The target is the [Fe-S]-binding protein from Archaea, and the binder is a nanobody. Residues are numbered sequentially along each chain shown.

Target sequence: MAKRLAILDANRCVGCQLCMLACSERLGFAGLNKSAIRVVSTGGVERGFTIIVCRACSDPPCARACPEDALRIREGGGVILIPDRCNGCGHCVEACDLGAIRLDEETQKPIVCVYCGYCADFCPHGVIALQEVGR
Starting nanobody, the first incumbent: QVQLQESGGGLVQAGGSLRLSCAASGSIGKIYDEDWDRQAPGKQRELVATIGRYGRIKYADSVKGRFTISRDNAKNTVYLQMNSLKPEDTAVYYCNAILEDSPYTYEQYWGQGTQVTVSS

Structure prediction before any mutation:
């Protein structure tokens, strides 16, 4: 069964960014700039935080927008990236309605969630979880 | 490691047919997708057809209706049946496999290629 990140309760997010650090560490990078999950302030703690992460679309617009077929549909939802096919055009960034895809500034290839759930393991407030698709 | 061996290329008259084969050995259980690509002289390599582990098939628009990709799991071989060939189909055809070598990492492995020449 394919799994994906679910946002259980965004109101519990305090902006600690541990999820972003965990994601970057899983991908082998220090710092927060290569995380596939992002926590965005909407104007300070009082206004809360938005959590931006791939929701594993069943018909992903990012894959449809890729002219090189570098983003392939993942069985059960979402996409996988084949880096050697990617030409760096960025159409996938524009195609995602959630804003969940950014280009890596160094490689010009999309930073794509790999659906591992490591970010959720490090959230101390139960904001996100790895769940089966359709839940 | 996976090893891929193409065969079946050659010279054919326009309107004719060829069947390409790609035999896979080694770490075949890790294959996610298998693709046929082609590269004509002076042009960039282009994707021709894909057959996925889960049965997904996709063709380039330029070959839809003329080419058919299929797999024989008993022989670990992927075929590209090419019908109604045109001079524009002249290229080196490459089999390649996409493997999940490490968790969450997908890399391509290429065969050596087989020449297809379509004369007018």
């Amino acid at each position: 069964m394919a799994k994906r990140l679910a946002i259980l309760d965004a109101n519990r997010c305090v902006g600690c960014q541990l999820c972003m650090l965990a994601c970057s560490e899983r991908l082998g990078f220090a710092g927060l700039n290569k995380s596939a999950i992002r926590v965005v302030s909407t104007g300070g703690v009082e206004r809360g935080f938005t959590i931006i992460v791939c929701r594993a679309c069943s018909d992903p617009p990012c894959a449809r927008a890729c002219p090189e077929d570098a983003l392939r549909i993942r069985e059960g939802g979402g996409v996988i990236l084949i880096p050697d096919r990617c030409n760096g055009c960025g159409h996938c960034v524009e195609a995602c309605d959630l804003g969940a895809i950014r280009l890596d500034e160094e490689t010009q290839k999309p930073i794509v969630c790999v659906y591992c759930g490591y970010c959720a393991d490090f959230c101390p407030h139960g904001v996100i979880a790895l769940q089966e698709v359709g839940r | 490691q996976v090893q891929l061996q193409e065969s079946g290329g050659g010279l054919v008259q326009a309107g004719g047919s060829l069947r390409l084969s790609c035999a896979a050995s080694g770490s075949i259980g890790k294959i996610y997708d298998e693709d046929w690509d082609r590269q004509a002289p002076g042009k960039q390599r282009e994707l021709v057809a894909t057959i996925g582990r889960y049965g997904r098939i996709k063709y380039a628009d330029s070959v839809k209706g003329r080419f058919t990709i299929s797999r024989d799991n008993a022989k670990n071989t992927v075929y590209l049946q090419m019908n109604s060939l045109k001079p524009e189909d002249t290229a080196v055809y490459y089999c390649n496999a996409i493997l999940e070598d490490s968790p969450y990492t997908y890399e391509q492995y290429w065969g050596q290629g087989t020449q297809v020449t379509v004369s007018s």

Every structure and every verdict on binding below is a computed prediction; nothing here has been measured in an experiment.

## Trial 1: D33G/Y54W

Two binder positions change together. D33, in CDR1, forms a salt bridge with the target's R72, an arginine on a strand. Y54, in CDR2, rests against the target's E75 in a neighboring loop. The substitutions replace the acid with glycine, which has no side chain, and the tyrosine with the larger tryptophan.

Predicted affinity falls sharply, and the starting design remains the incumbent. G33 has no lasting contact with the target, while W54 keeps its place against E75 and adds a hydrogen bond to it. The binder's R56 also gains contact with the target's I73. Losing a negative charge opposite R72 probably contributes to the fall, but the pair does not separate the two effects.

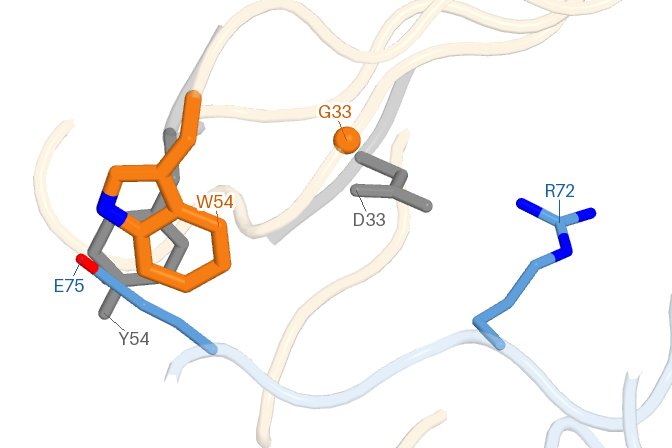
D33G/Y54W, with target residues R72 and E75; the old side chains are gray, the new ones orange and the target's residues blue. Throughout, dashed lines are the polar contacts of just the one model drawn; the text follows the consensus of the predictions, so the two can differ.

## Trial 2: Y32F/I98M

Y32, in CDR1, lies against the target's I80, a strand residue. I98, in CDR3, meets the target's I82 in the loop that follows. Phenylalanine removes only the tyrosine's hydroxyl, and methionine exchanges a branched hydrophobic side chain for a flexible, unbranched one.

The double mutant ranks far worse than the incumbent, which stays in place. Neither new side chain can be placed with confidence, so the model offers no reliable contacts to interpret. Both changes look conservative on paper, and the result does not show which of them matters.

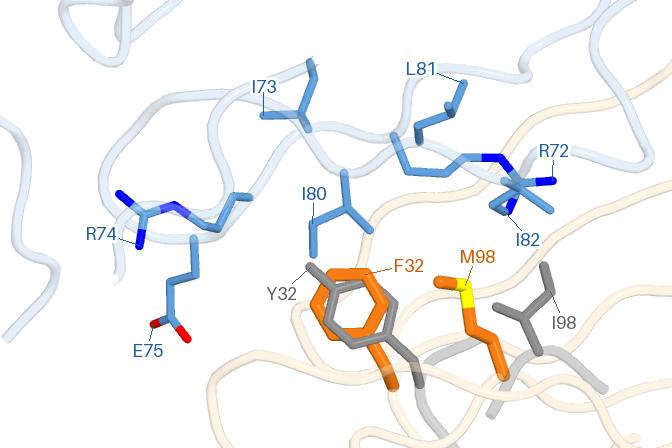
Y32F/I98M, with target residues R72, I73, R74, E75, I80, L81 and I82.

## Trial 3: G52Y

G52, in CDR2, makes no lasting contact with the target. Tyrosine puts a large aromatic side chain where there was none, within possible reach of the target's surface.

The substitution is predicted to diminish binding, and the incumbent is unchanged. Y52 does reach the target, resting against R72, but this extra contact brings no predicted benefit. R72 is already paired with the binder's D33 and D35, so added bulk beside it may be unwelcome. That is only an inference, since no lost contact accounts for the result.

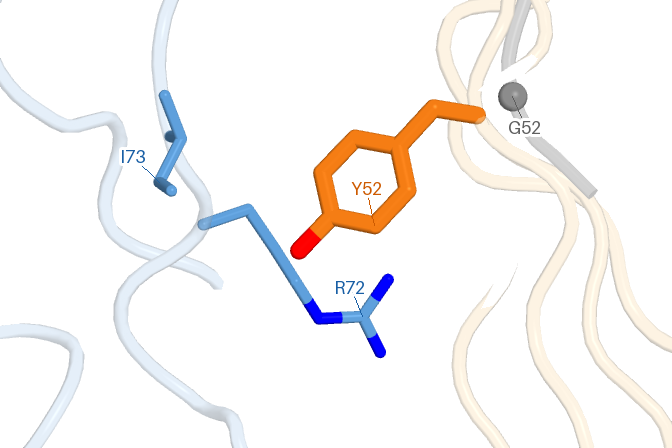
G52Y, with target residues R72 and I73.

## Trial 4: E107R/Q108T

These neighbors sit in CDR3. E107 lies close to the target's D84, a helix residue with the same negative charge. Q108 touches the target's I82 and R85. The first substitution reverses a charge; the second replaces glutamine with the smaller, still polar threonine.

Predicted affinity rises, and the double mutant becomes the new incumbent. R107 makes only slight contact with D84, but T108 forms hydrogen bonds to D84 through both its backbone and its side chain. The binder's Y106 also gains contact with I82. A likely reason is that a repulsion between like charges has gone and polar partners for D84 have arrived, though the pair leaves their shares unresolved.

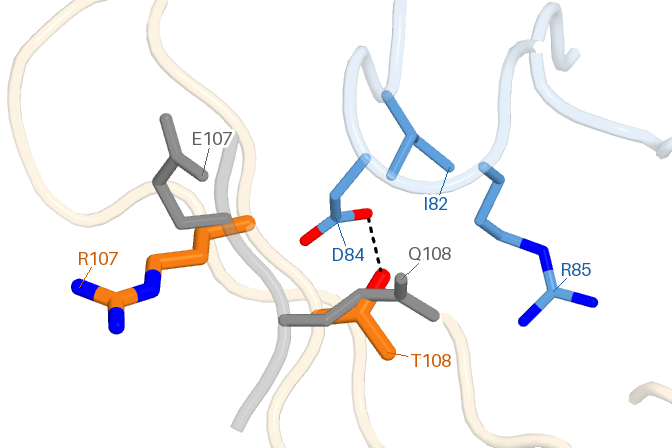
E107R/Q108T, with target residues I82, D84 and R85.

## Trial 5: G52Y

The CDR2 substitution from trial 3 is now made on the new incumbent, which carries R107 and T108. G52 still has no lasting contact with the target, so the question is whether the altered CDR3 changes how a tyrosine is received.

It does not: the variant ranks worse, and the incumbent holds. Y52 again rests against the target's R72. The same penalty in two backgrounds makes the lesson firmer. Touching R72 with an aromatic side chain from this position is not enough to improve the prediction, and bulk remains a possible cause.

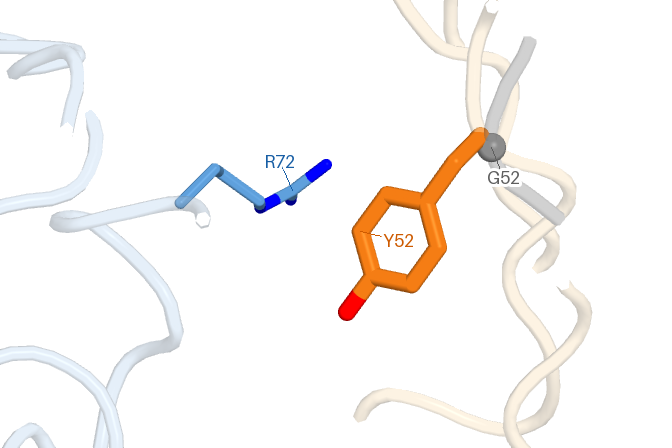
G52Y on the trial 4 design, with target residue R72.

## Trial 6: Y32G

Here Y32 changes alone. In the incumbent its aromatic side chain covers part of the target's I80, a hydrophobic residue. Glycine removes that side chain entirely.

The substitution is expected to hurt binding, and the incumbent stays. G32 has no lasting contact with the target, and nothing else moves in to compensate. The likely reason is simple: without a side chain, position 32 no longer offers I80 a surface to rest against.

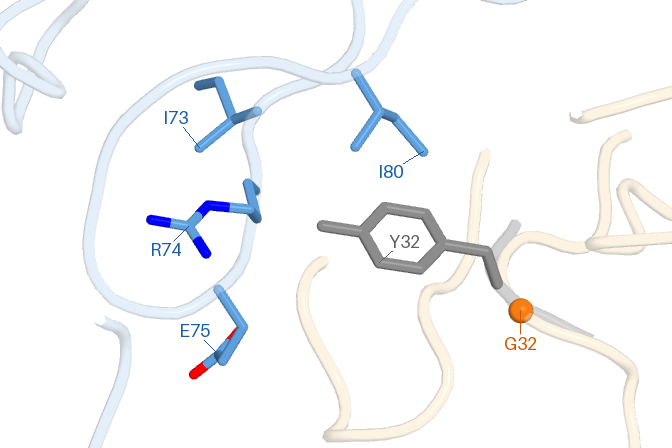
Y32G, with target residues I73, R74, E75 and I80.

## Trial 7: G52Y/Y54F

Two CDR2 positions change. G52 has no lasting target contact, and Y54 lies against the target's E75. The new tyrosine adds bulk at 52, while phenylalanine at 54 keeps the aromatic ring and drops the hydroxyl.

Binding is predicted to weaken, so the incumbent is kept. Y52 meets the target's R72, as it does when introduced alone, and F54 touches both I73 and E75. The pair therefore makes more contacts than the incumbent and still ranks worse. The outcome matches that of G52Y by itself, which makes position 52 the more suspect of the two, without proving it.

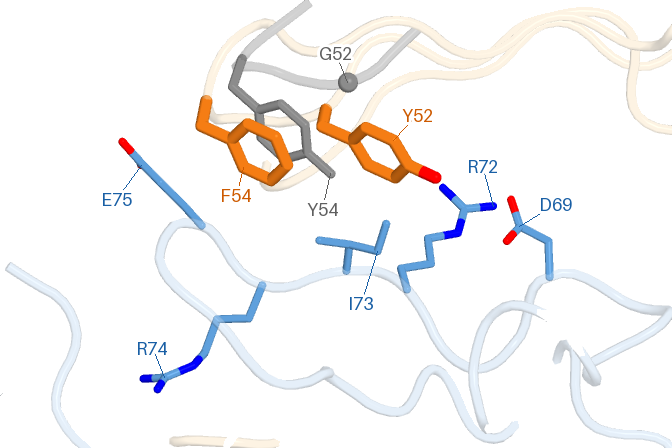
G52Y/Y54F, with target residues D69, R72, I73, R74 and E75.

## Trial 8: Y32W/Y54L

Y32 rests on the target's I80 and Y54 on its E75. Tryptophan enlarges the aromatic group at 32, whereas leucine gives up aromaticity at 54 in favor of a smaller hydrophobic side chain.

The double mutant ranks worse, leaving the incumbent in place. Yet W32 still touches I80 and L54 still touches E75, so the listed contacts do not explain the drop. Keeping the same partner does not guarantee an equally good fit, and the two substitutions cannot be judged separately here.

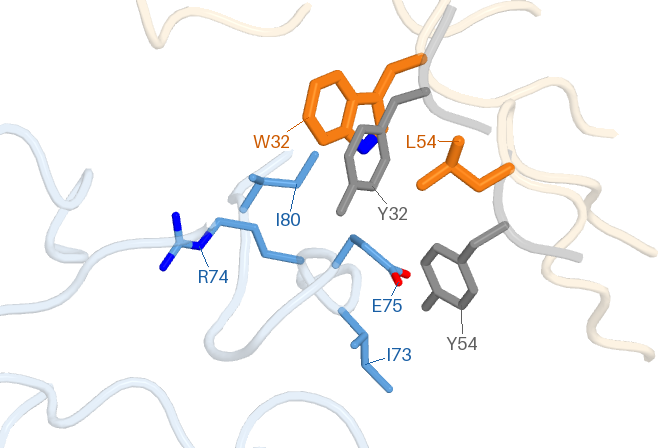
Y32W/Y54L, with target residues I73, R74, E75 and I80.

## Trial 9: Y54V

Now Y54 changes alone. Valine is much smaller than tyrosine, is not aromatic and has no hydroxyl, so this is a considerable change to the side chain facing the target's E75.

Predicted affinity hardly moves, and the incumbent is retained. V54 keeps contact with E75. Position 54 apparently needs neither an aromatic ring nor a hydroxyl to hold the predicted level of binding.

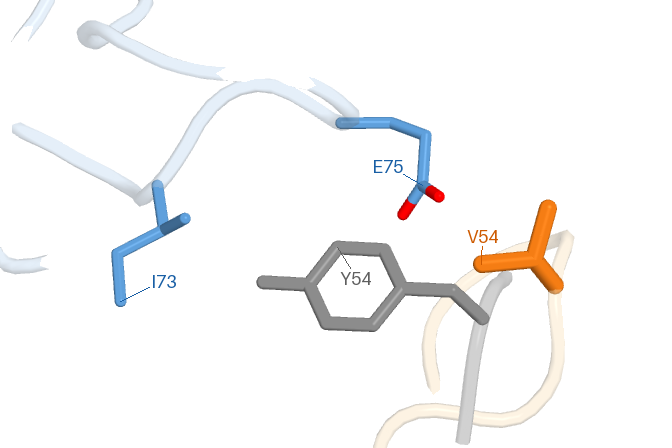
Y54V, with target residues I73 and E75.

## Trial 10: Y54F

The same CDR2 residue, next to the target's E75, is given a gentler change. Phenylalanine preserves the ring and removes the polar hydroxyl.

The variant ranks level with the incumbent, which is not replaced. F54 remains against E75. With no gain or loss of note, the tyrosine's hydroxyl seems to contribute little at this spot.

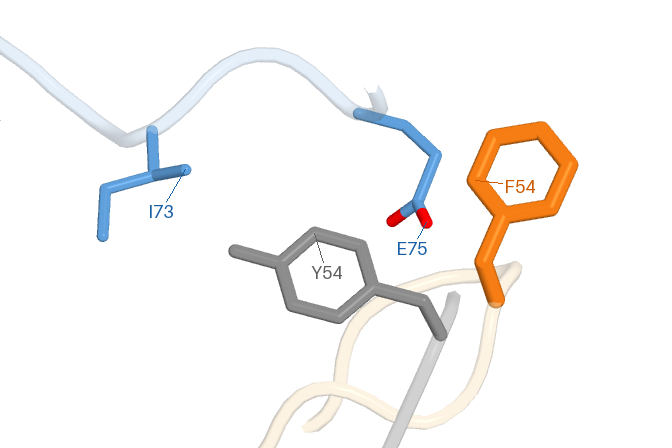
Y54F, with target residues I73 and E75.

## Trial 11: I28T

I28 lies in CDR1 but makes no lasting contact with the target. Threonine replaces a hydrophobic side chain with a smaller, polar one.

No meaningful change in binding is predicted, and the incumbent stands. T28 is likewise out of lasting contact. A neutral result is unsurprising where neither side chain engages the target.

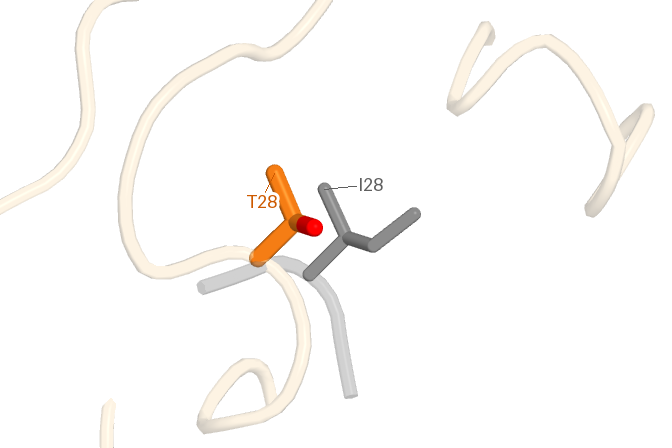
I28T, with no target residue close enough to be drawn.

## Trial 12: R107I

This trial returns to one of the CDR3 residues introduced in trial 4. R107 makes only slight contact with the target's D84. Isoleucine removes the positive charge and supplies a hydrophobic side chain instead.

The substitution is predicted to diminish binding, and R107 stays in the incumbent. I107 has no lasting contact with the target. The binder's N96 gains a hydrogen bond to the target's R85, but this does not rescue the ranking. A positive charge near the acidic D84 probably helps more than its slight contact suggests.

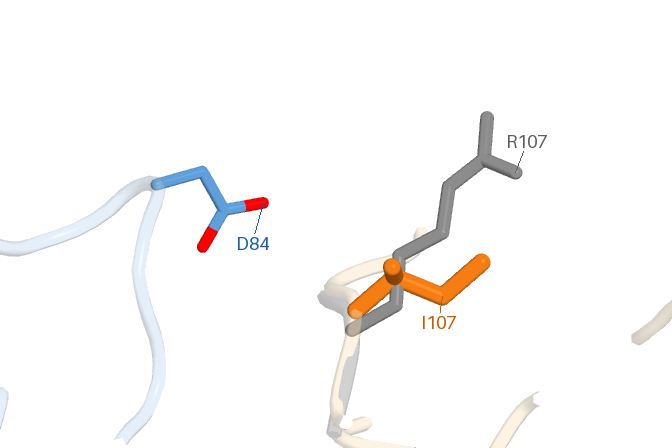
R107I, with target residue D84.

## Trial 13: Y32T

Y32, set against the target's I80, is replaced by threonine. Unlike glycine, threonine retains a side chain, but it is small and polar.

Predicted affinity falls, and the incumbent is unchanged. T32 has only a marginal contact with I80, although the binder's R56 gains contact with the target's I73. As with glycine, the probable problem is too little side chain to cover the hydrophobic I80.

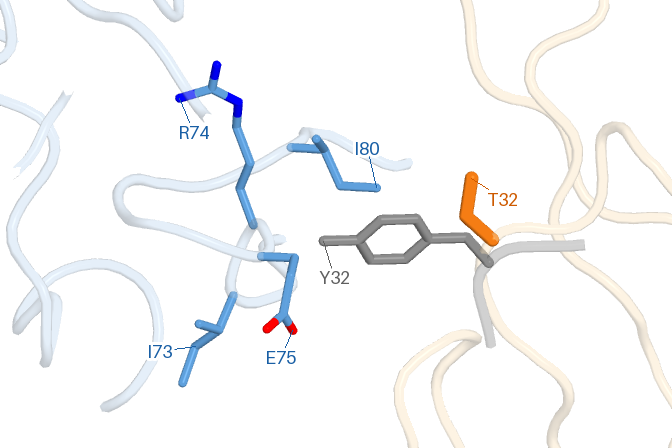
Y32T, with target residues I73, R74, E75 and I80.

## Trial 14: Y54F/T105Y

Y54 lies against the target's E75, while T105, in CDR3, has no lasting target contact. Phenylalanine again removes a hydroxyl at 54, and tyrosine adds an aromatic side chain at 105.

The pair ranks about the same as the incumbent, which is kept. F54 stays beside E75, and Y105 finds no lasting partner on the target. The added aromatic group appears to have nothing to work with.

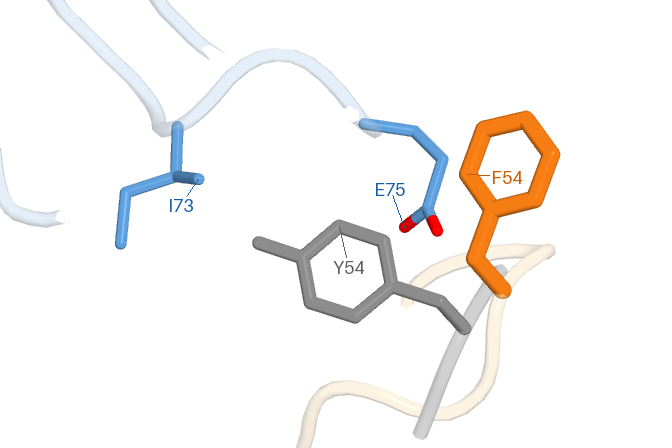
Y54F, one of this trial's two substitutions, with target residues I73 and E75.

## Trial 15: N96H

N96, in CDR3, only grazes the target's R85, a helix residue. Histidine is larger and aromatic, and it can also form hydrogen bonds.

The variant ranks far worse, so the incumbent remains. This happens even though H96 forms hydrogen bonds to both D84 and R85, and other binder residues gain contacts: D35 with R85, K58 with D69, and Y104 with Y115. In exchange, Y106 loses I82 and T108 loses its backbone hydrogen bond to D84. The larger side chain may disturb its CDR3 neighbors, a cost that its own new bonds do not repay.

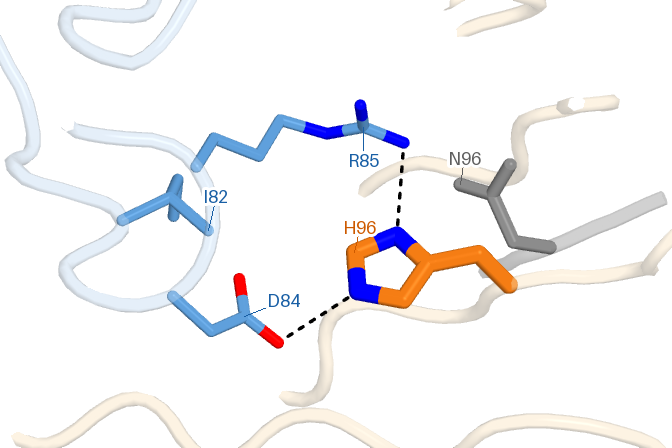
N96H, with target residues I82, D84 and R85.

## Trial 16: D35V

D35, in CDR1, forms salt bridges with two target arginines, R72 and R85. Valine is hydrophobic and uncharged.

Binding is predicted to suffer badly, and D35 is kept. V35 has only a faint contact with R72, and both salt bridges are gone. A hydrophobic side chain cannot balance the positive charge of two arginines, which is the likely reason for so large a fall.

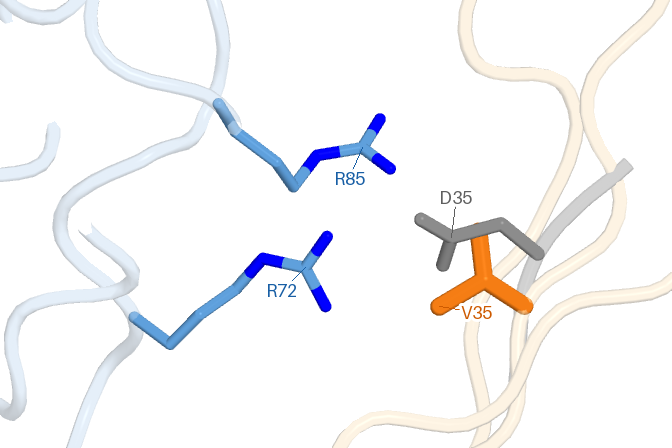
D35V, with target residues R72 and R85.

## Trial 17: N96P

Position 96 changes once more. N96 has only slight contact with the target's R85, and proline replaces its polar side chain with a compact, nonpolar one.

The substitution is predicted to boost binding, and the variant becomes the incumbent. P96 touches R85 just as lightly as asparagine did, and no other contact is gained or lost. The contacts therefore do not explain the improvement.

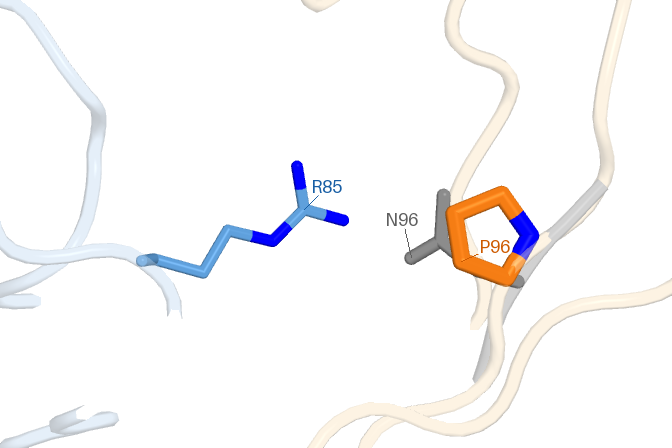
N96P, with target residue R85.

## The final design

The overall best is the trial 17 design, which carries N96P, E107R and Q108T. It ranks better than the starting nanobody, and its interface is modelled with confidence.

Final nanobody: QVQLQESGGGLVQAGGSLRLSCAASGSIGKIYDEDWDRQAPGKQRELVATIGRYGRIKYADSVKGRFTISRDNAKNTVYLQMNSLKPEDTAVYYCPAILEDSPYTYRTYWGQGTQVTVSS

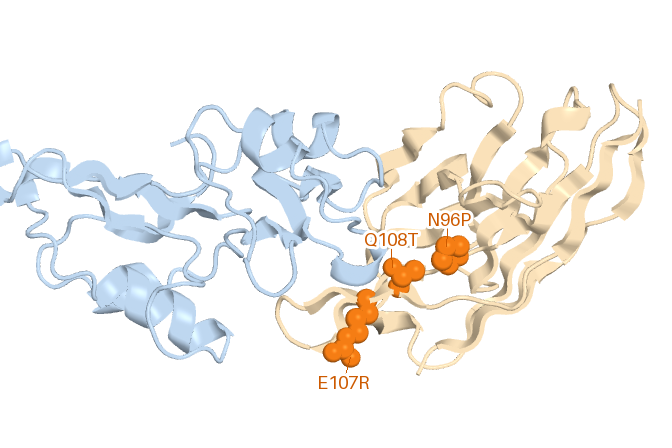
The whole final complex, with the target pale blue, the binder pale orange, and the side chains that differ from the start, at positions 96, 107 and 108, as orange spheres.

## What this target wants from a binder

The predictions favor negative charge opposite the target's arginines. D35 is the clearest case, because replacing it alone costs a great deal. D33 also pairs with R72, but it was changed only alongside Y54. D37 pairs with R85 and K58 with the target's acidic D69; neither was tested, so they are best kept on the strength of their contacts.

Next to those charges, the target offers hydrophobic I80 and I82. Position 32 favors tyrosine: glycine and threonine each cost affinity alone, while phenylalanine and tryptophan failed only in company, so their own effects remain open. I98 and Y106 cover I82 in the final model, but I98 was tested only in a pair and Y106 not at all.

Near D84, the predictions favor arginine at 107 over isoleucine. Arginine with T108 also beats the original glutamate and glutamine, though the share of each is unknown. At 96, proline is preferred and histidine is strongly disfavored, a reminder that new hydrogen bonds do not ensure a better design.

Position 54 is forgiving, since valine and phenylalanine match tyrosine. Position 52 should stay glycine rather than tyrosine. The things to avoid are removing acids that face R72 and R85, shrinking the side chain over I80, and adding bulk simply because it creates another contact.